Substitutions in a minibinder against a limonene-1,2-epoxide hydrolase domain protein

A tyrosine projecting from a beta strand lay at the heart of the site, with aliphatic side chains, arginines and a proline-bearing loop around it. The target was a limonene-1,2-epoxide hydrolase domain-containing protein from Gammaproteobacteria, and the binder was a helical miniprotein of 77 residues. All structures and binding effects described here came from computation, not experiment.

Target sequence: MNHTSDELLLSRRRLLVAGGLGGALASGLAAAPALADDGTAVLKQSPLEAANAALVTRFCLAWNAKDVEQLMPYLADKLVYQMFEKRPDIIGLEEFRREIDPFLKDLARVEWDILRTCTIGQVVINERVDRFIARPGGRSMTFPIVGLFVVQNEKIALWRDYSLPGGKNQMQVEPAV

Starting binder: MSFFEKIQDYFENGEDDEEYQEELVEEALDILEDDGASNKDKAEALAFLMVMSAAGALTEENGEMLEEFLEELEENQ

Predicted starting complex, target first:
């Protein structure tokens, strides 16, 4: 009954956020840096925070290749992946490959769109839409997601995906492309 | 119970409970305003508020507070 409203609400939310991005993308140079004081409004993202954000962005977009082996280099040996679904957490690389590889192989396409990324120290947060597109006659899934990633030693060590509450994610039969 | 553990409980058991949702939203906003909160706690609060915003679960006032915080982060990123 109300499942279609989640995608519409997310689309409206995305347009509002994208409107805020329009002015920032023209620049080839960052704004002038300033040394921090207690005012902090002009503080620049640290090189480490920028590297962490870039690493997570590459990881999320690597899902579009639909190949688990392209995901593995980003992940710490002792990865904890928590989805807040009624499924066990995924612990470590061996379990990640075992769970994710067959899932990806059954899909026609994977389309992850990142809407927003921010950092707080070693933590990267993104807002994205994860689309898992089935072969014709199958069931595709769309997950509006807020992801939280802890980066340690240039690897993702903790990954939490916050999905919409109340089963508001979308499942639909995908037509032929 | 940590804020993360409350969020986990909410998604497992409390998704239909509007009062619980509102309490967690207020707690998340308090965490973002707490200069003493850790980066991890602030990130967990921020992630929760962002998903509540996407779900249409924030009041206009709370949505404006979240957007102000996000804009401030983006200016510093």
């Amino acid at each position: 009954m109300n499942h279609t409203s989640d995608e519409l609400l997310l689309s409206r939310r995305r347009l509002l956020v994208a409107g805020g991005l329009g002015g920032a993308l023209a620049s080839g140079l960052a704004a002038a840096p300033a040394l921090a004081d207690d005012g902090t409004a002009v503080l620049k993202q640290s090189p480490l925070e920028a590297a962490n954000a870039a690493l997570v962005t590459r990881f999320c977009l690597a899902w579009n290749a639909k190949d688990v082996e392209q995901l593995m280099p980003y992940l710490a040996d002792k990865l904890v992946y928590q989805m807040f679904e009624k499924r066990p957490d995924i612990i470590g690389l061996e379990e990640f490959r075992r769970e994710i590889d067959p899932f990806l192989k059954d899909l026609a396409r994977v389309e992850w769109d990142i809407l927003r990324t921010c950092t707080i120290g070693q933590v990267v947060i993104n807002e994205r839409v994860d689309r898992f597109i089935a072969r014709p006659g199958g069931r595709s899934m769309t997950f509006p997601i807020v992801g939280l990633f802890v980066v340690q030693n240039e690897k993702i060590a903790l990954w939490r995906d916050y999905s919409l509450p109340g089963g508001k994610n979308q499942m639909q039969v995908e037509p032929a492309v | 119970m940590s804020f993360f553990e409350k969020i986990q409980d909410y998604f497992e058991n409390g998704e239909d409970d509007e009062e619980y949702q509102e309490e967690l939203v207020e707690e998340a906003l308090d965490i973002l305003e707490d200069d003493g909160a850790s980066n991890k706690d602030k990130a967990e609060a921020l992630a929760f508020l962002m998903v509540m915003s996407a779900a249409g679960a924030l009041t206009e006032e709370n949505g404006e507070m979240l957007e102000e915080f996000l804009e401030e982060l983006e200016e510093n990123q």

In the starting model, binder helix 3 lay across the target's V123, I125, V146, L148 and that tyrosine, Y162. Helix 1 reached target F84 and P165, while helix 4 ran past target R116.

The first variant made V51A in helix 3, where the valine touched target V146, Y162, S163 and L164. Predicted binding was about the same, and the starting design remained the current lead. Alanine reached only V146, but the pose shifted and new contacts, including binder A47 against target I125, may have compensated.

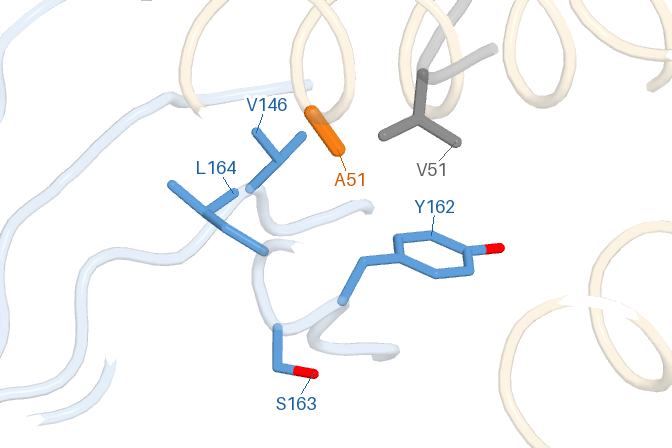
V51A beside target V146, Y162, S163 and L164, with the old side chain gray, the new one orange and target residues blue. The close-ups each come from a single predicted structure, whose polar contacts are dashed; a bond that most other predictions lack is treated as absent in the text.

E15Q neutralized a loop glutamate that rested on target P165 and G166 and hydrogen-bonded to the G166 backbone. This variant was predicted to bind far worse. Glutamine kept those interactions, although binder Y10 left target P165 and binder V51 left target S163 and L164. The local contacts did not explain so large a loss.

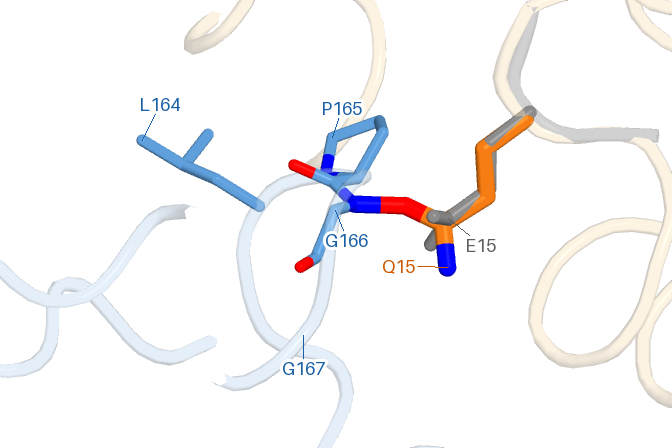
E15Q near target P165 and G166, with the old binder laid onto the new pose.

In helix 1, Q8V replaced a glutamine lying against target F84. The model had it binding worse. Valine still touched F84, but binder E44 and V51 slipped off target L148 and S163, respectively. A beta-branched residue may have suited this helix less well.

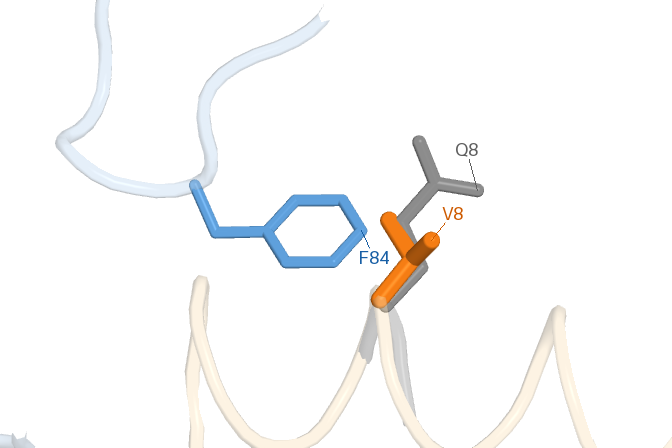
Q8V beside target F84, with the old binder superposed on the new pose.

E67W and N76V came together in helix 4. The glutamate had formed salt bridges with target R13 and R116, and the asparagine had touched target L43 and made a backbone hydrogen bond with Q45. Predicted binding was much worse. Tryptophan leaned on R116 with no charge to offer, and valine found no stable partner. Either loss could have been responsible.

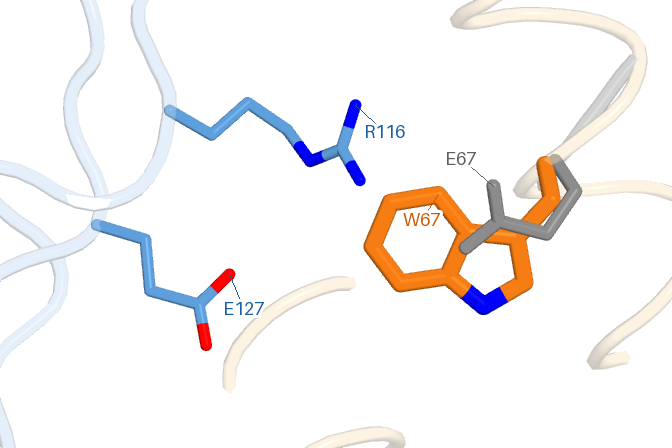
E67W with target R116 and E127, the old binder overlaid on the new pose.

The next variant combined I7V, at an isoleucine touching target Y162, with E15Q again beside target P165 and G166. The pair was predicted to bind better and became the current lead. Valine only grazed Y162, while glutamine kept the loop contacts. Since E15Q alone had done badly, I7V evidently made the difference in this background, perhaps by letting helix 1 settle differently.

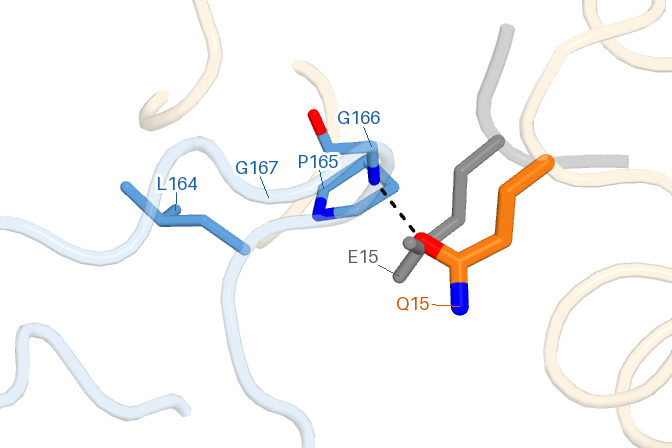
E15Q against target L164, P165, G166 and G167.

Q8L and F11T altered helix 1 of the new lead, where the glutamine brushed target Q82 and the phenylalanine lay on target Y162 and P165. The variant was predicted to bind far worse. It could not be placed reliably on the target. Loss of the aromatic ring was a plausible cause, though the substitutions were not separated.

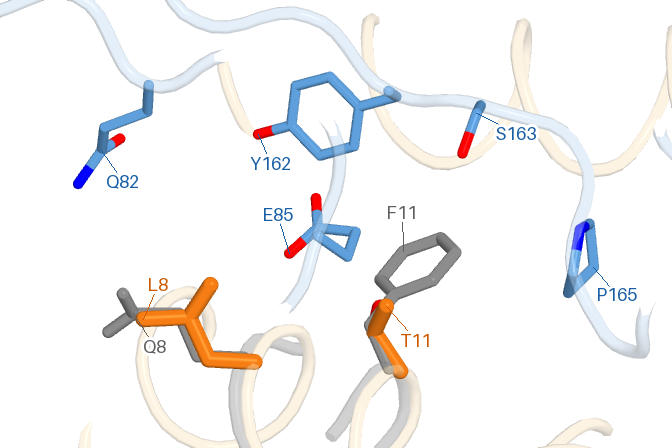
F11T and Q8L laid onto the earlier pose, near target Q82, Y162 and P165.

F11L changed the same phenylalanine, together with A54G at an alanine just within reach of target L164. Binding was predicted to be worse. Leucine held P165 and exchanged Y162 for target F84, glycine made only glancing contacts, and binder Y10 left P165. The missing ring or a more flexible helix 3 might have accounted for this.

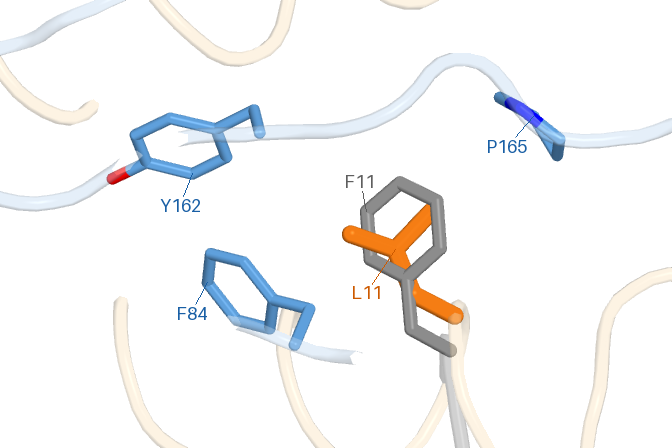
F11L among target F84, Y162 and P165, with the old binder laid onto the new pose.

A54S revisited that alanine, paired with E74R at a glutamate salt-bridged to target R116. The prediction was for much worse binding. Serine lightly touched target E127 and L164, arginine lay against target L43, and binder L70 also lost R116. Reversing the charge beside R116 seemed the likelier cause, although a contribution from serine could not be excluded.

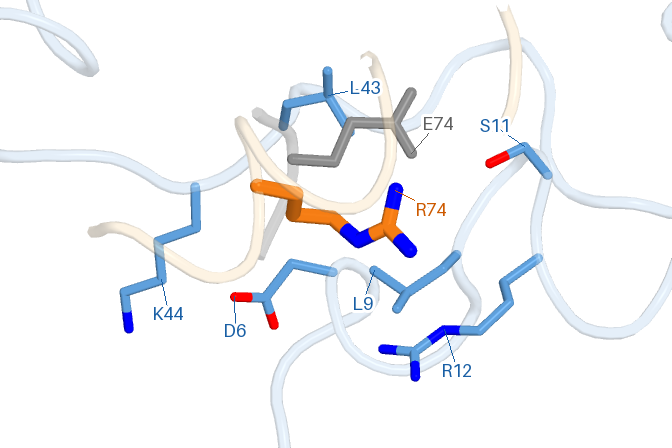
E74R near target L9, R12, L43 and K44, with the old binder superposed on the new pose.

M50Y replaced a helix 3 methionine lying on target I125 and V146. It was predicted to bind far worse, and no dependable pose emerged. A rigid ring with a polar tip probably could not fit where flexible methionine had followed the hydrophobic surface.

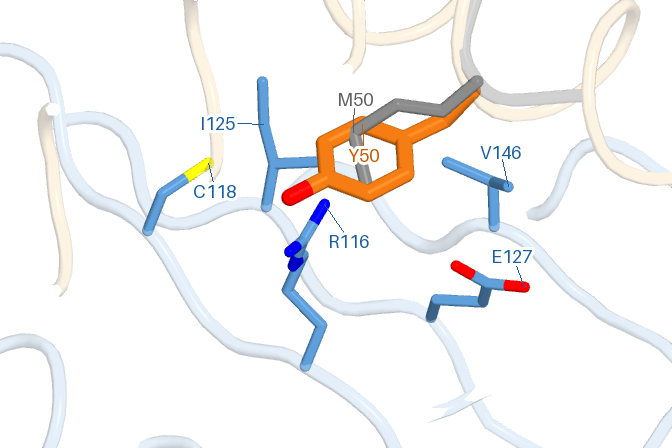
M50Y placed on the earlier pose, beside target I125, E127 and V146.

V7A further shortened the residue grazing target Y162, while Q15D replaced the glutamine bonded to the target's G166 backbone. Modelled binding became much worse. Neither new residue kept a steady contact, and binder Y10, F11 and M52 all came off target P165. The grip on that loop appeared to have failed, whether through the shorter, charged aspartate, the smaller alanine or both.

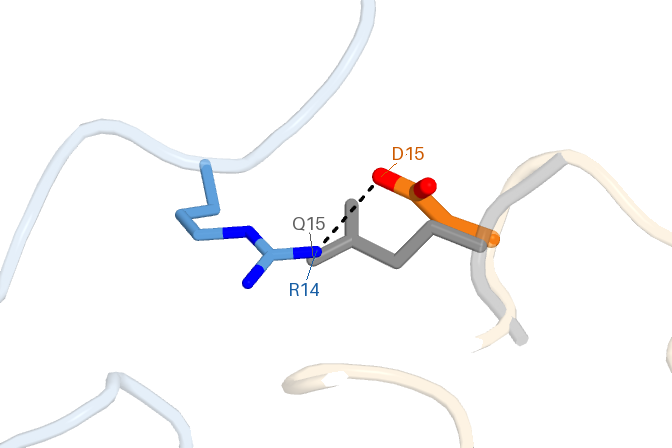
Q15D with target R14, the old binder overlaid on the new pose.

A47K changed a helix 3 alanine that sat against target I125 and Y162. This variant was predicted to bind far worse, and its position on the target was uncertain. There was probably neither room for lysine nor a way to satisfy its charge in this hydrophobic patch.

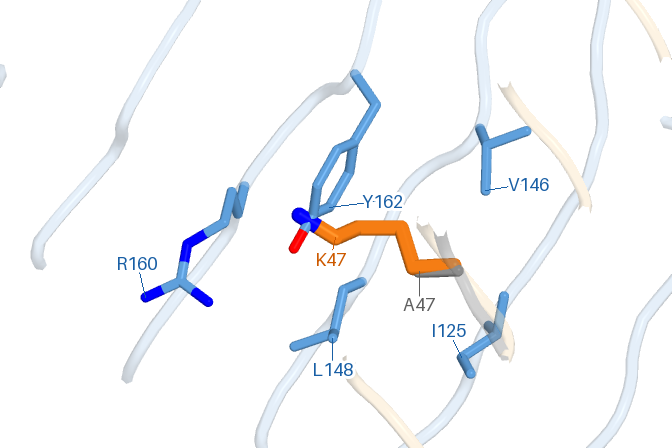
A47K laid onto the earlier pose, among target I125, V146, L148, R160 and Y162.

F4L and Q8S replaced a phenylalanine resting on target R160 and the glutamine near target Q82. Together they gave far worse predicted binding. Leucine still touched R160 and serine hydrogen-bonded to it, but binder E44 lost its salt bridge to that arginine. The new bond was probably poor compensation for an ion pair and an aromatic face.

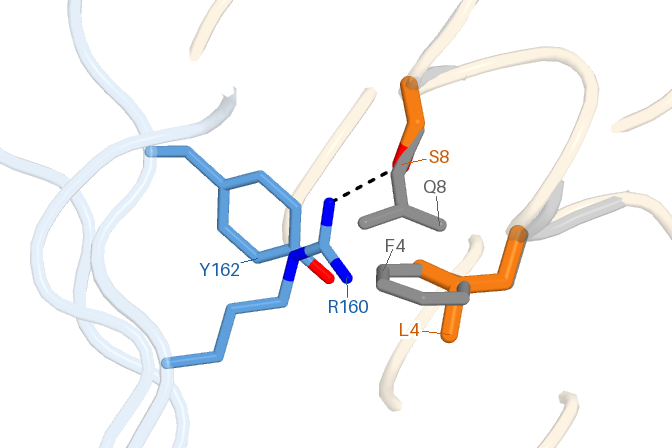
F4L and Q8S beside target R160 and Y162, with the old binder laid onto the new pose.

F11Y added a hydroxyl to the ring on target Y162 and P165, and N39D put a charge on the residue touching target I120. The result was predicted to bind better, and both were carried forward. Tyrosine contacted target F84, S163 and P165 and hydrogen-bonded to the S163 backbone, aspartate stayed on I120, and binder V7 gained F84. The new bond offered an attractive explanation, but aspartate might also have stabilized the start of helix 3.

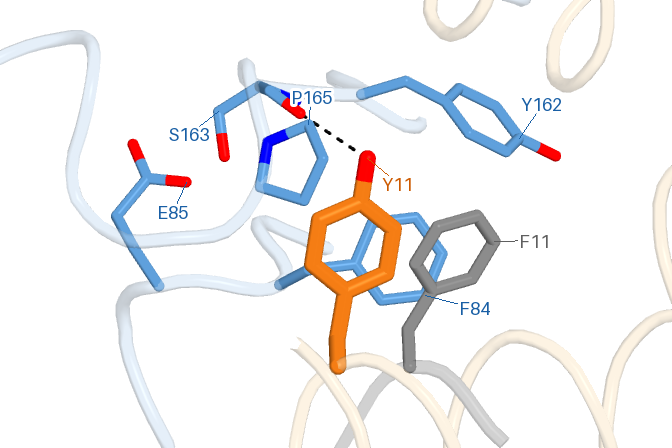
F11Y with target F84, Y162, S163 and P165.

K40L replaced a helix 3 lysine whose positive charge lay close to target R160. Predicted binding was better, making this variant the current lead. Leucine settled on target V123 and L148, binder K42 and L46 gained target I120, and binder E26 formed a salt bridge with target R12. The substitution likely removed a repulsion while covering hydrophobic surface.

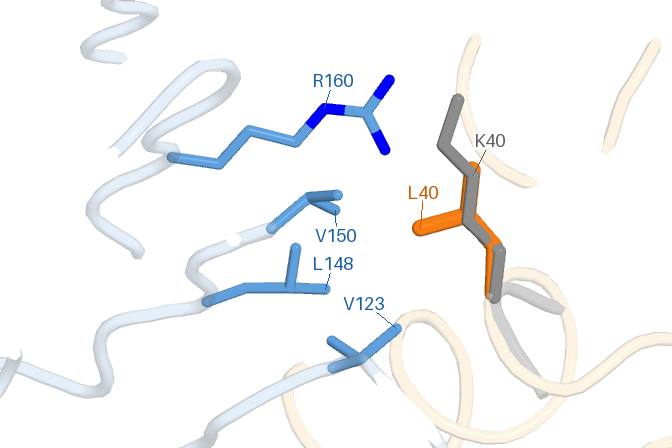
K40L near target V123, L148, V150 and R160, with the old binder superposed on the new pose.

A47L enlarged the alanine on target Y162, and N76Q lengthened the asparagine at target L43 and Q45. The pair was predicted to bind much worse. Leucine reached target V146, L148 and Y162, but glutamine lost its hold, and binder E26, E33 and K42 lost contacts too. As suspected for lysine, bulk at position 47 may have displaced the binder, though the loss at 76 could also have mattered.

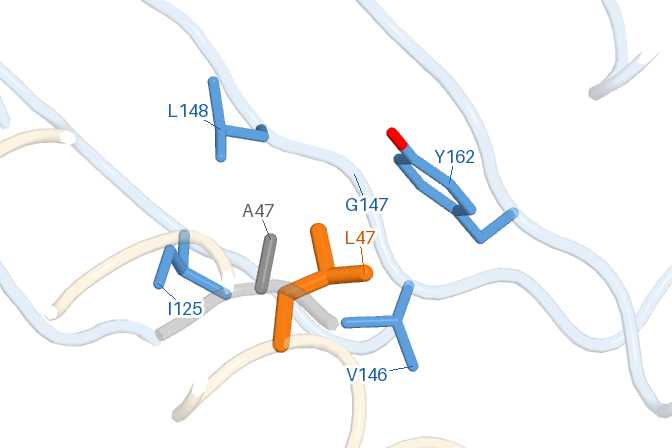
A47L among target I125, V146, L148 and Y162.

E75F replaced a helix 4 glutamate that had no regular target partner. Predicted binding hardly changed, so the current lead stood. Phenylalanine met target Q45, A50, A53 and T117 and made a backbone hydrogen bond with T117, while binder L46 moved from target I120 and I125 to C118. Gains at the edge seemed to be offset nearer the centre.

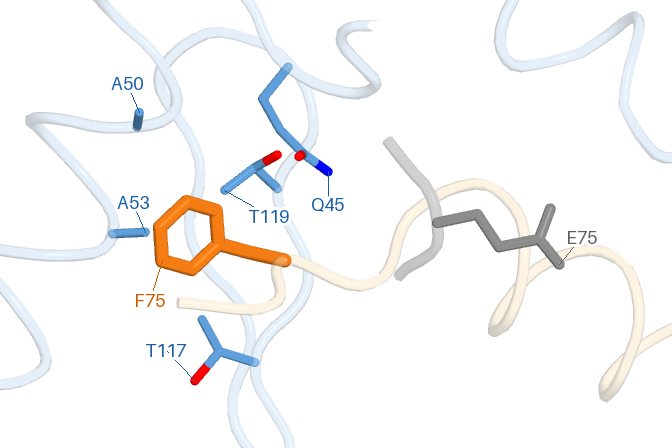
E75F with target Q45, A50, A53 and T117, the old binder overlaid on the new pose.

M65K changed a helix 4 methionine lying against target R12, R13 and L16. It was predicted to bind about as well and was not kept. Lysine made no lasting contact, and binder E26 and E33 let go of target R12 and L15, suggesting that these contacts with the target's N-terminal helix contributed little.

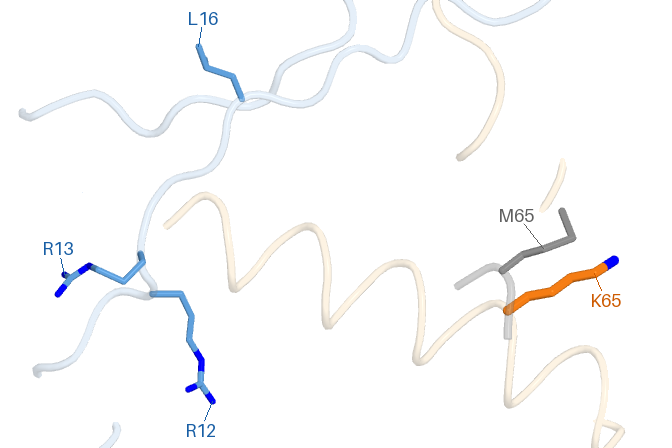
M65K beside target R12, R13 and L16.

L29F and K42R replaced a helix 2 leucine skimming target R12 and a helix 3 lysine on target I120. Modelled binding was essentially unchanged, and neither was retained. Arginine kept I120, phenylalanine had no steady partner, and binder E26 and M65 lost R12, again consistent with a dispensable edge.

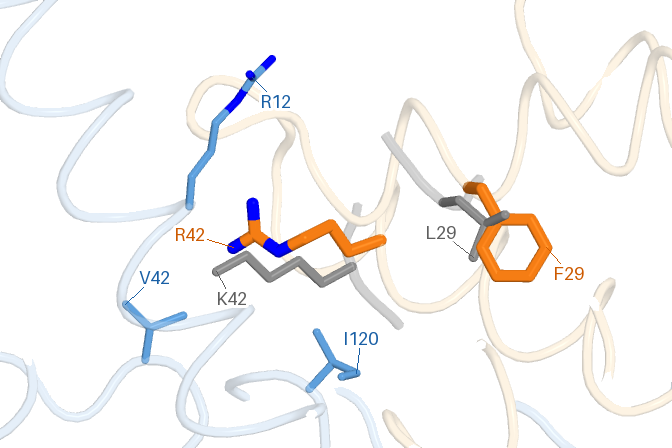
K42R and L29F with target R12, V42 and I120.

The best design overall carried I7V, F11Y, E15Q, N39D and K40L. Its interface was modelled with confidence, and it was predicted to bind far better than the start.

Final binder: MSFFEKVQDYYENGQDDEEYQEELVEEALDILEDDGASDLDKAEALAFLMVMSAAGALTEENGEMLEEFLEELEENQ

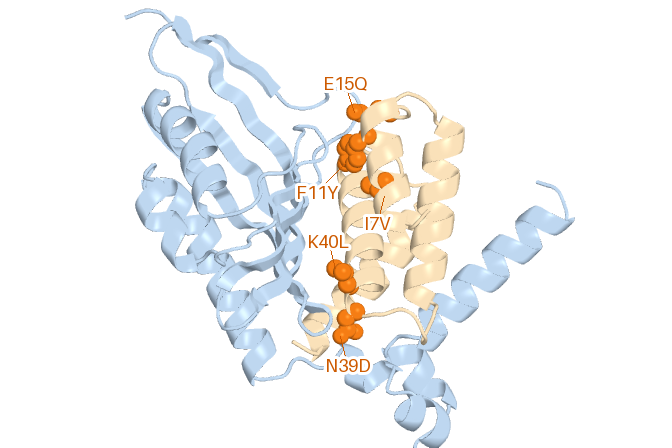
The final complex, with the target pale blue, the binder pale orange and side chains that differ from the start as orange spheres.

The predictions favored a binder whose helix 3 fitted closely onto the target's hydrophobic strands: leucine at 40 on target V123 and L148, a small alanine at 47 against Y162, and flexible methionine at 50 over I125 and V146. Beside the target's P165 loop, they favored an aromatic residue at binder position 11, with tyrosine able to bond to the target backbone, and glutamine at 15 only in company with valine at 7. Tyrosine's benefit was not separated from that of aspartate at 39.

The designs with better predicted binding also kept binder F4 and E44 at target R160, binder E67 and E74 at target R116, and binder N76 at target L43 and Q45, although that evidence came from paired substitutions. Binder positions 29, 42, 51, 65 and 75 tolerated the changes tried without a predicted gain. The models argued against bulk at 47, tyrosine at 50, valine at 8, positive charge facing target R116 or R160, and changes that pulled the binder off the P165 loop.